The starting design was a small helical protein of 94 residues, a minibinder, modelled against a bacterial histidine kinase, or perhaps one domain of it. Every structure and every verdict on binding below was computed; none was measured at the bench.

Target sequence: MSDTERQPEIWLMGLGCEEERSATVRAYLQHAGYRVVCRAIAEFGDVKPLGAVLDVSPFANDGWGILLDLKGNPATRDVPVLPVYLSQEGKVGGIFPVAGFFTLPIDPDYLMKKLTVLGLTDDVDTWDLQVMVVSKRGEENVAKAITSLGFEVVNAYTGKEAVALATTGRPYLVFCSVMLPDMSAFELMERFRLFPQVRNVPFFVMVKDAMKDGERIALSRQVEHLVRKKEISRDEFVAYLRRRG

Starting binder sequence: SVLAEIVEIALEIIAQSDVISFEEIEERLKRRLGDSLLARAFLRQLRRSHRDPFTRSQLAALVPEVISSMAEVFGGPDEKPEVTRLLDRLADQV

In silico complex, binder last:
């Protein structure tokens, strides 16, 4: 029996292990101590994975559709997902380490349980903390749910507004629609990293449970202009994995 | 139903006490509901009121506000009528 068979399992999704594009990211994951299983569909086998690395590039096999399948199924919605951008040549061009995803309309019971598992609802010291909700006007269900958990909510309706409020308010958590009128949630995350006081604020990204194929493709294109010119190295990639926990 | 049980506990407190501490409310909820997530959410909302201890009239005003908000988000269709009935009883007691 090899050490590989005892390693924690990571799903690689959005492409197959036989594709040359997968070689670099599989090597990075194996170096970090994971057993890599490429999966085309969001269905449990005999063993629950530690997480999923999901290619969300335009070259992937419907990466955002896979995310929706994972999060729409109670059996897989707890699997942590790390979105990555893999180039056509297989270079790691982007990593988007969100704290989690929620499908809309929000499931209030799942929201409560997930925040509780993360230790975000347990004690008195968290009752004064601001939670920022960044969404389009008229989409207030998440804000209501967060308020019902006893948190103070600050609403923002664009990415620019969110940045302005965050630099003075120092939110404890951010819930952000994947697409805002002026930018994506991933671009907003990159902008927060420019300010030390909010650089490490956890982002939960909210995604509609029914996106059309055109919307999924547009989201992949939106992510494309966040891609780095220089490939993300193995050491940098592993550092992101370790920060996720 | 957890929300209904919280209102029943509030009714008991109001019937028995002119003043009660946050710590005692917390203890009563834990005794009856254990580590209930909704009970902790309720306690967190009471904590945000910045009141401790609570008078009877303060609880009678605050509990319906908090529970109605929570029921709107977390209450099922079968639970909401029972919660409303219990909140009406609470209002009548004060």
């Amino acid at each position: 029996m090899s050490d590989t068979e005892r390693q924690p399992e990571i799903w690689l999704m959005g492409l197959g292990c036989e594709e040359e594009r997968s070689a670099t990211v599989r090597a990075y994951l194996q170096h970090a101590g994971y057993r890599v299983v490429c999966r085309a569909i969001a269905e449990f086998g005999d063993v629950k994975p530690l997480g999923a690395v999901l290619d969300v590039s335009p070259f992937a096999n419907d990466g955002w559709g896979i995310l929706l399948d994972l999060k729409g199924n109670p059996a897989t919605r707890d699997v942590p997902v790390l979105p990555v951008y893999l180039s056509q040549e297989g270079k790691v061009g982007g990593i988007f380490p969100v704290a989690g995803f929620f499908t809309l309309p929000i499931d209030p019971d799942y929201l409560m349980k997930k925040l509780t598992v993360l230790g975000l609802t347990d004690d008195v010291d968290t009752w004064d903390l601001q939670v920022m909700v960044v969404s389009k006007r008229g989409e207030e269900n998440v804000a209501k749910a967060i308020t019902s958990l006893g948190f103070e909510v600050v609403n923002a309706y664009t990415g620019k507004e969110a940045v302005a409020l965050a630099t003075t308010g120092r939110p404890y958590l951010v819930f952000c629609s994947v697409m805002l009128p002026d930018m994506s949630a991933f671009e907003l995350m990159e902008r927060f990293r420019l300010f030390p006081q909010v650089r490490n604020v956890p982002f939960f990204v909210m995604v509609k449970d029914a996106m059309k194929d055109g919307e999924r493709i547009a989201l992949s294109r939106q992510v494309e202009h966040l891609v780095r010119k220089k490939e993300i190295s193995r050491d940098e990639f592993v550092a992101y994995l370790r920060r996720r926990g | 139903s957890v929300l209904a049980e919280i209102v029943e506990i509030a009714l008991e407190i109001i019937a028995q006490s002119d003043v009660i501490s946050f710590e005692e409310i917390e203890e009563r909820l834990k005794r009856r509901l254990g580590d209930s997530l909704l009970a902790r959410a309720f306690l967190r909302q009471l904590r945000r009121s910045h009141r401790d201890p609570f008078t009877r009239s303060q609880l009678a005003a605050l509990v319906p506000e908090v529970i109605s908000s929570m029921a709107e988000v977390f209450g099922g269709p079968d639970e909401k009528p029972e919660v409303t009935r219990l909140l009406d009883r609470l209002a009548d007691q004060v």

In the model, the binder laid its third and fourth helices across the target. L37 and L38 on the binder rested on the target's M112, with L37 also reaching T116, while A41 sat on L149. Binder F74 filled a largely greasy patch made by the target's P108, M112, S148 and L149, and V73 lay beside it. Around this core ran a polar rim: R44 bonded to T126 and to the backbone of T121 and L149, Q45 to the backbone of S148, and S69 to S148. Binder E72 paired with the target's K144, R48 lay on E152, and R47 and H50 leaned on W127.

The first round combined A41K, R48A and S69D. With A41K/R48A/S69D in place, predicted binding fell, and the starting design remained the current lead. A41 had rested on the target's L149, R48 on E152, and S69 had bonded to S148. The variant had no reliably modelled position, so its new contacts cannot be read. One likely cost was the loss of R48's positive charge opposite the acidic E152.

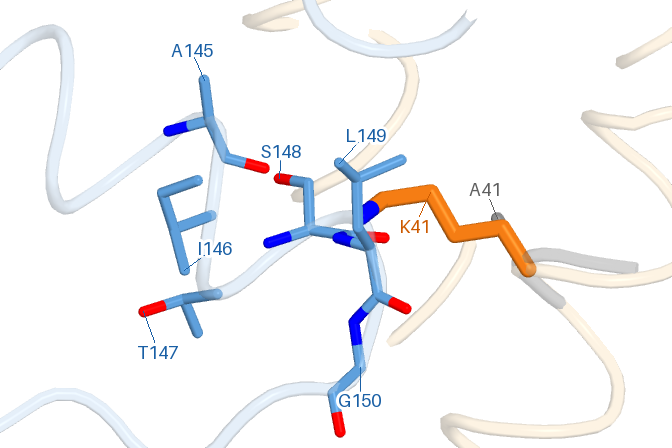
A41K laid onto the earlier design's pose, near the target's S148, L149 and G150, with the old side chain gray, the new one orange and the target's residues blue. In every panel, a dashed line is a polar contact in that particular model; the text goes by what most predictions agree on, which may be fewer bonds.

Next came R40Q, R48H and F74L. The computed affinity flag for R40Q/R48H/F74L read down, so the lead did not change. R40 had only grazed the target's D122, R48 had lain on E152, and F74 had covered P108, M112, S148 and L149. Again the pose was too uncertain to show what replaced them. Leucine is smaller than phenylalanine and has no ring, which may have left the patch less well filled.

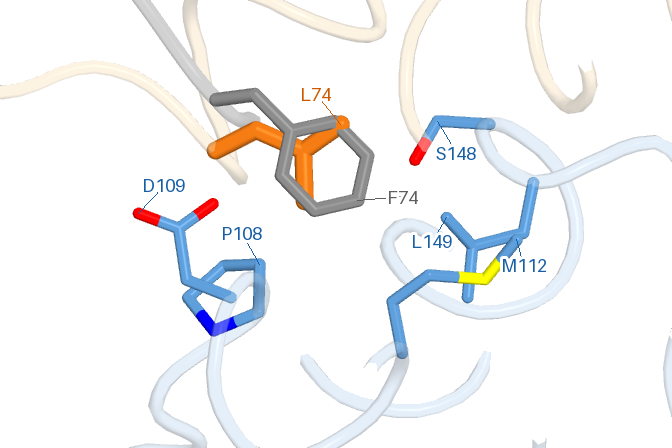
F74L beside the target's P108, M112, S148 and L149.

The third round brought D35P, H50G and V73N together. With the starting design as the baseline, D35P/H50G/V73N raised predicted affinity for the target by a large margin and became the current lead. P35 now lightly touched the target's T121 and D122, where D35 had held nothing steady. G50 gave up H50's contact with W127, and N73 kept A145 and S148 but lost P108 and K144. The whole pose shifted: binder F22 reached W127, R40 reached T121, and L37 exchanged T116 for L115. R44 lost its bond to the backbone of T121, and Q45 its packing on S148. Removing D35's negative charge near D122 may have helped, but the three substitutions were never separated.

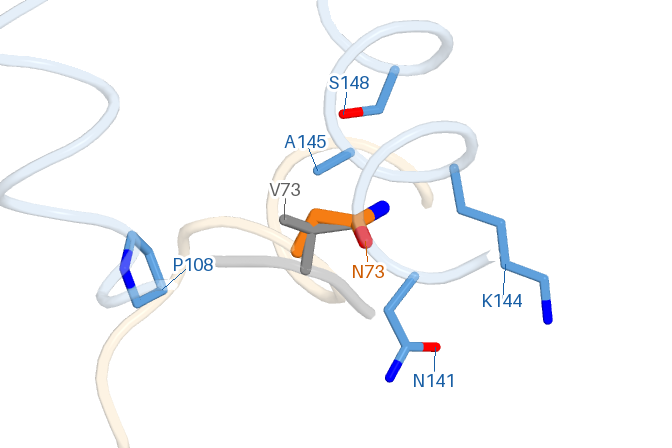
V73N near the target's K144, A145 and S148.

R40Y was then tried alone. The R40Y form of the binder was predicted to grip the target far less tightly, and the lead stayed. R40 had packed on the target's T121 and W127 and bonded to the backbone of V124. Y40 kept both packing contacts, added D122 and D123, and bonded to T126 and the backbone of D123. Contact for contact this looks richer, so the contacts do not explain the drop; the loss of a positive charge beside two aspartates might.

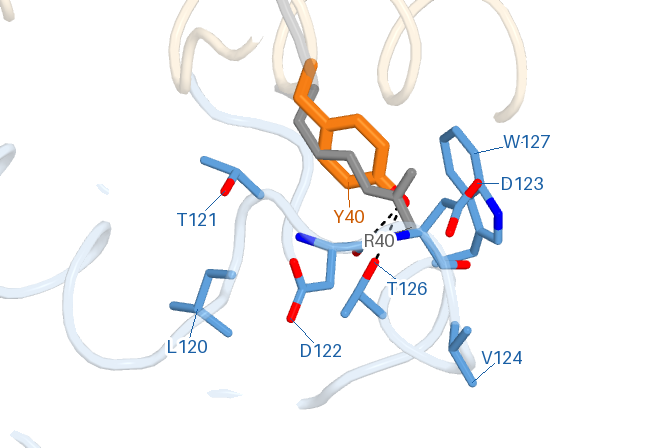
R40Y among the target's T121, D122, D123, T126 and W127.

The next set was L37F, Q45M and F74W. Scoring L37F/Q45M/F74W suggested poorer binding to the target, and it was set aside. F37 held the target's M112 and L115 and added T116 and L149. W74 kept all of F74's contacts and gained bonds to S148 and the backbone of A145. M45, however, lost Q45's bonds to the backbone of T147 and S148, and binder M70 came away from S148. Methionine cannot replace an amide's hydrogen bonds, a plausible part of the cost.

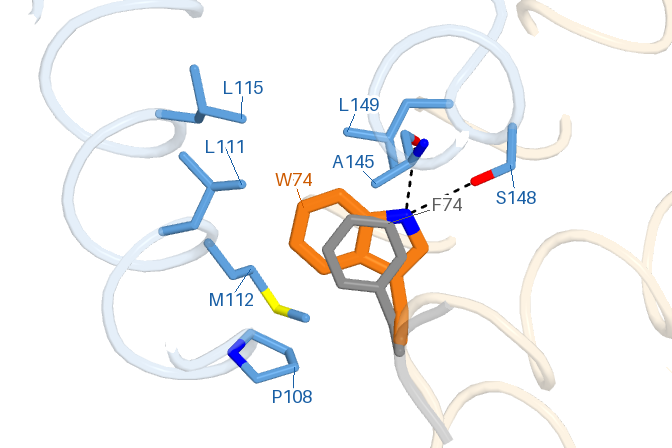
F74W over the target's P108, M112, A145, S148 and L149.

L38W, R44K and M70S followed. Against the target, L38W/R44K/M70S made for a much worse binder by prediction, leaving the lead in place. L38 had sat on the target's M112 and M70 on S148, while R44 had packed on W127, G150 and F151 and bonded to the backbone of L149. No dependable pose emerged for the variant. Tryptophan is much bulkier than leucine and may have fitted poorly against M112.

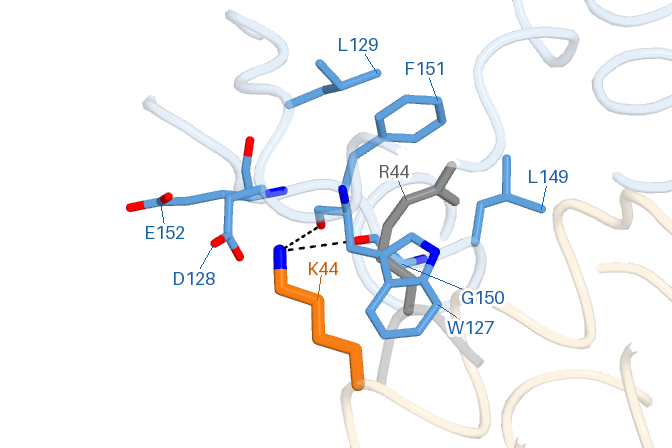
R44K near the target's W127, L149, G150 and F151.

The next round joined L37V, R40K and N73W. With L37V/R40K/N73W in place, predicted binding fell, and the lead held. K40 kept R40's packing on the target's T121 and W127 and its bond to the backbone of V124, adding one to the backbone of D122. W73 touched N141, K144 and A145 but lost S148, as did M70. V37 kept M112 and lost L115, which fits valine's smaller size.

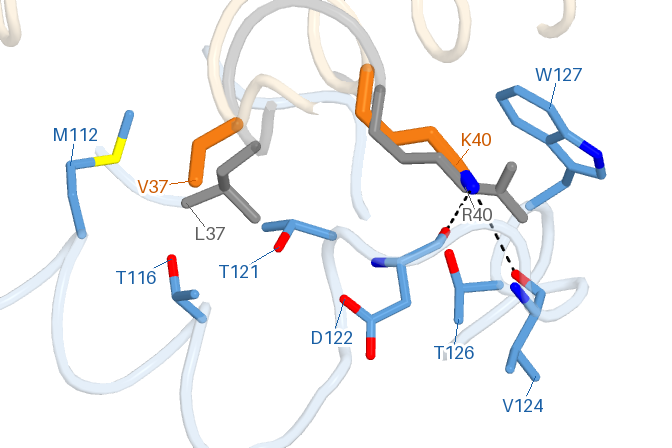
L37V and R40K near the target's M112, T121, D122, V124 and W127.

R40V was another single substitution. For R40V, the modelled affinity flag read sharply down, and the lead was kept. V40 packed on the target's T121 and V124 but lost W127 and the bond to the backbone of V124. Nearby, F22 also left W127, L43 traded W127 for V124, and R44 gained a bond to T126. Valine's side chain has neither charge nor hydrogen-bonding groups, so it could not do arginine's polar work here.

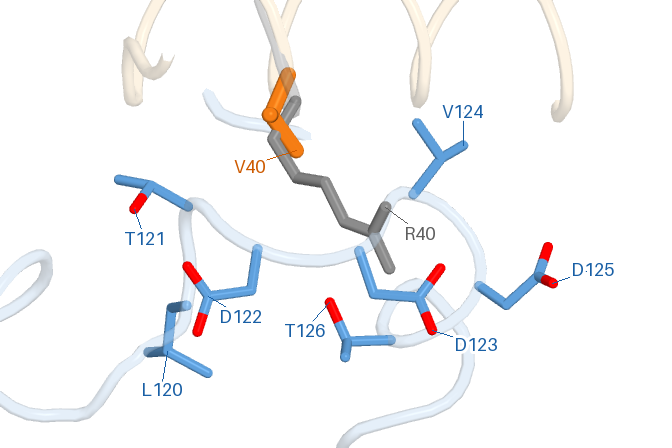
R40V near the target's T121, D122 and V124.

L37I, R48K and S69D were combined next. With the current lead as the baseline, L37I/R48K/S69D lowered predicted affinity for the target and was not adopted. I37 still packed on the target's M112 and L115, and K48 still on G150. D69 packed on S148, which S69 had only brushed, and R40 gained D122. Nothing was lost that would account for the result, and the contacts leave it unexplained.

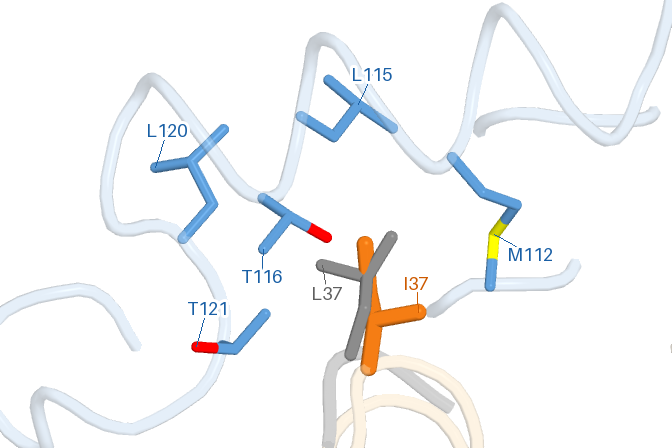
L37I beside the target's M112 and L115.

R47L, R48F and F74I came next. The R47L/R48F/F74I form was predicted to grip the target far less tightly, so the lead stood. R47 had packed on the target's W127, R48 on G150, and F74 on P108, L111, M112, A145 and L149. The replacements had no trustworthy placement. Isoleucine lacks the phenyl ring that had covered that broad patch, which may have contributed.

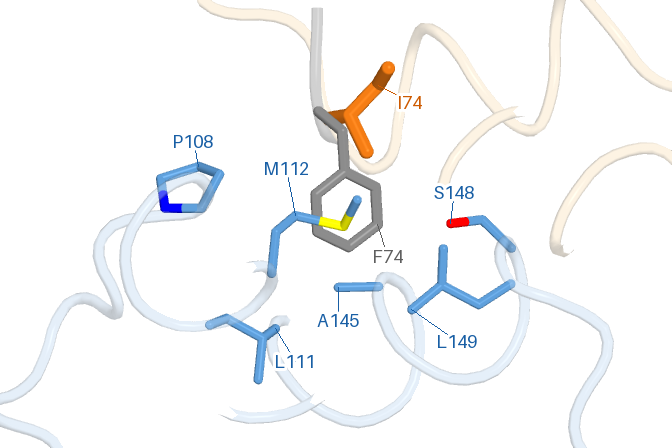
F74I laid onto the earlier design's pose, near the target's P108, M112, A145 and L149.

Q45N was tested by itself. Scoring Q45N suggested better binding to the target, and it became the current lead. Q45 had bonded to the backbone of the target's T147 and S148 and packed on G150; N45 kept only the bond to S148's backbone. R48 gained F151, while R40 lost T121. The contact list shrank, so it does not explain the gain. Asparagine does keep the amide on a shorter side chain, which may suit this spot.

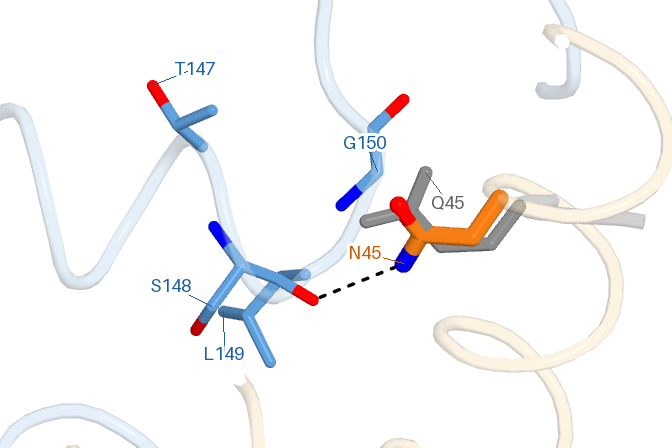
Q45N beside the target's T147, S148 and G150.

The following set was L37I, L38F and N45H. Against the target, L37I/L38F/N45H made for a worse binder by prediction, and N45 stayed in the lead. I37 kept the target's M112 and T121 but lost L120, and F38 still packed on M112. H45 bonded to the backbone of T147, S148 and G150 and packed on the last two. R40 and R44 gained contacts too, while R48 lost G150. More contacts came with a poorer prediction, and the list does not say why.

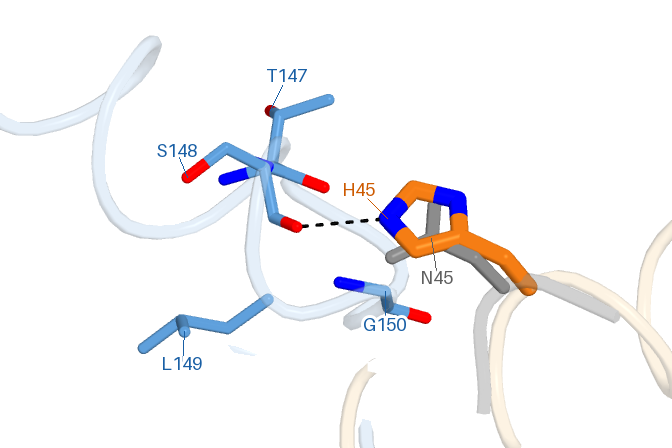
N45H among the target's T147, S148 and G150.

E26F, L37I and A41G were then joined. With E26F/L37I/A41G in place, predicted binding rose, and the trio became the current lead. F26 packed on the target's W127, which E26 had merely approached. I37 held M112 and T121 and exchanged L120 for L115. G41 only skimmed L149 and G150. R44 gave up the backbone of L149 for that of L120 and T126, R40 bonded to the backbone of T121, and R48 lost F151. An aromatic ring beside W127 is a likely help, though the three were not tested apart.

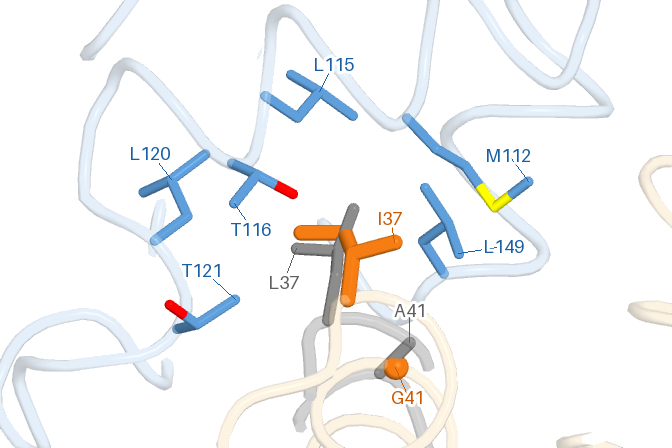
L37I and A41G near the target's M112, L115, T121 and L149.

P35E, G41V and F74L formed the next set. The predicted affinity flag for P35E/G41V/F74L read far down, and the lead was unchanged. P35 had touched the target's T121 lightly, G41 had skimmed L149 and G150, and F74 had covered P108, L111, M112, A145 and L149. The new pose could not be relied on. E35 would bring a negative charge back close to D122, a possible penalty.

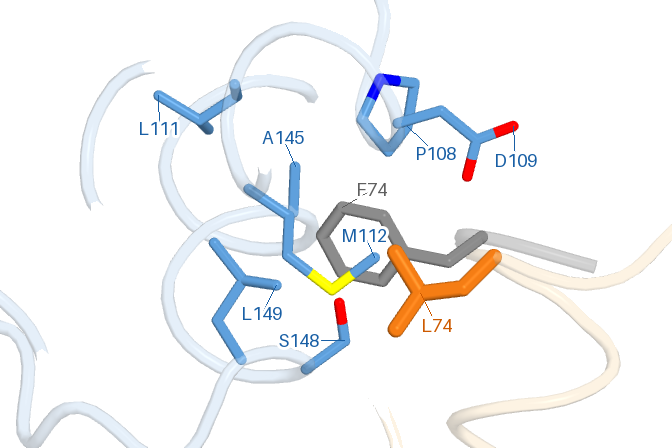
F74L beside the target's P108, L111, M112, A145 and L149.

I37E, L38K and R47Y came together next. With the current lead as the baseline, I37E/L38K/R47Y lowered predicted affinity for the target sharply, and it was dropped. I37 had packed on the target's M112, L115 and T121, L38 on M112, and R47 on W127. The variant's contacts could not be modelled with confidence. Charged side chains facing methionine and leucine probably carried a heavy cost.

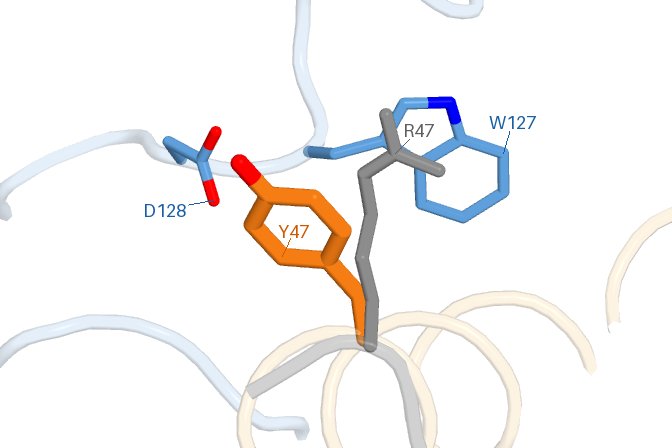
R47Y laid onto the earlier design's pose, near the target's W127 and D128.

The next round held I37L, R48K and D78E. The I37L/R48K/D78E form was predicted to grip the target about as tightly as before, so the lead was retained. L37 kept all of I37's contacts and added L149. K48 stayed on G150 but lost E152, and residue 78 touched nothing steadily in either form. These are conservative swaps, each keeping its residue's charge or greasy character, which fits a level result.

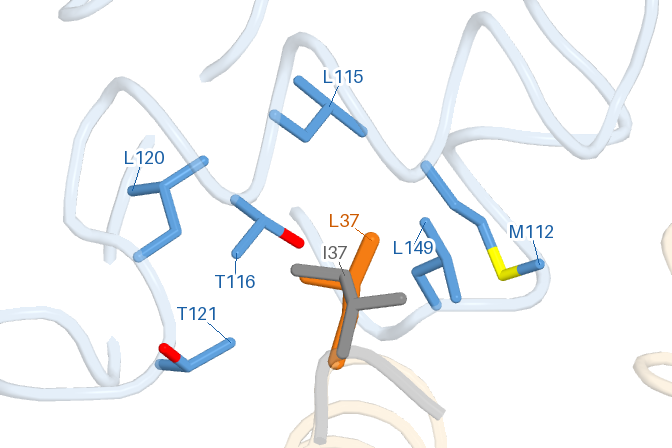
I37L near the target's M112, L115, T121 and L149.

R40H, R47W and N73Y were also combined. Scoring R40H/R47W/N73Y suggested essentially unchanged binding to the target, and the lead was not replaced. H40 gave up T121 and W127, packed on L120 and bonded to the target's D122. W47 kept W127 and added V124 and D128, while Y73 spread from A145 to N141, K144 and S148. R44 recovered the backbone of L149 but lost that of L120 and T126. Gains at 47 and 73 may have offset losses around R40.

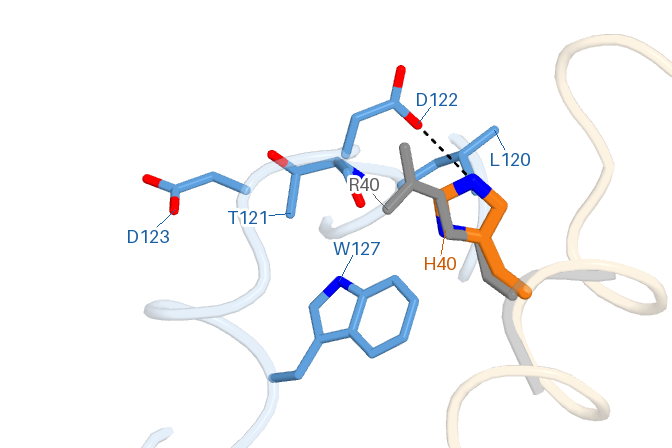
R40H near the target's L120, T121, D122 and W127.

The best design overall was therefore the one formed by E26F/L37I/A41G on top of the earlier gains, predicted to bind far better than the starting binder.

Final binder sequence: SVLAEIVEIALEIIAQSDVISFEEIFERLKRRLGPSILARGFLRNLRRSGRDPFTRSQLAALVPEVISSMAENFGGPDEKPEVTRLLDRLADQV

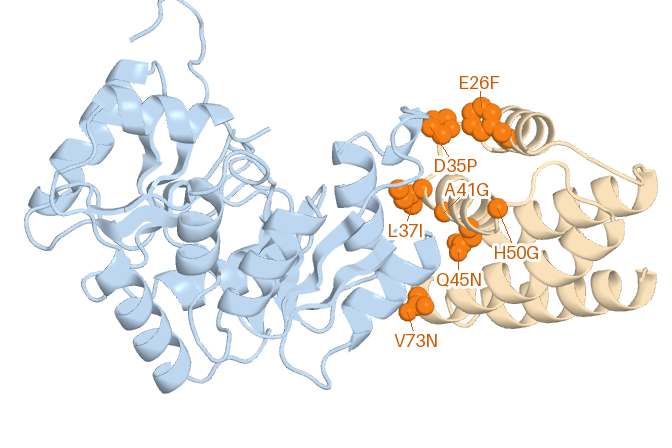
The whole final complex, with the target pale blue, the binder pale orange, and the side chains that differ from the start shown as orange spheres.

The predictions favor a binder with a greasy centre and a positively charged, hydrogen-bonding rim. At the centre, position 37 wants leucine or isoleucine against the target's M112 and L115; valine, phenylalanine and glutamate appeared only in losing sets. Leucine at 38 and phenylalanine at 74 were never bettered, though their replacements were always tested in company. The target's W127 welcomes F22, F26 and L43, together with the arginines at 40 and 47.

Arginine at 40 has the clearest support, since tyrosine and valine each failed badly there alone; histidine was level only alongside other changes. R44 should probably stay, as its one replacement, lysine, fell in a mixed set. At 48, a positive charge near E152 seems useful, and lysine was tolerated once. At 45, asparagine beat glutamine in a direct test, so a short amide suits the backbone of S148.

Small or modest residues served at 41 and 73, where glycine and asparagine were carried forward, though tyrosine at 73 also held level within a set. The things to avoid are charges facing M112 and L115, loss of the arginine at 40, and, more tentatively, acidic residues at 35 and 69. A longer contact list is not a safe guide: several variants gained contacts and were still predicted to bind less well.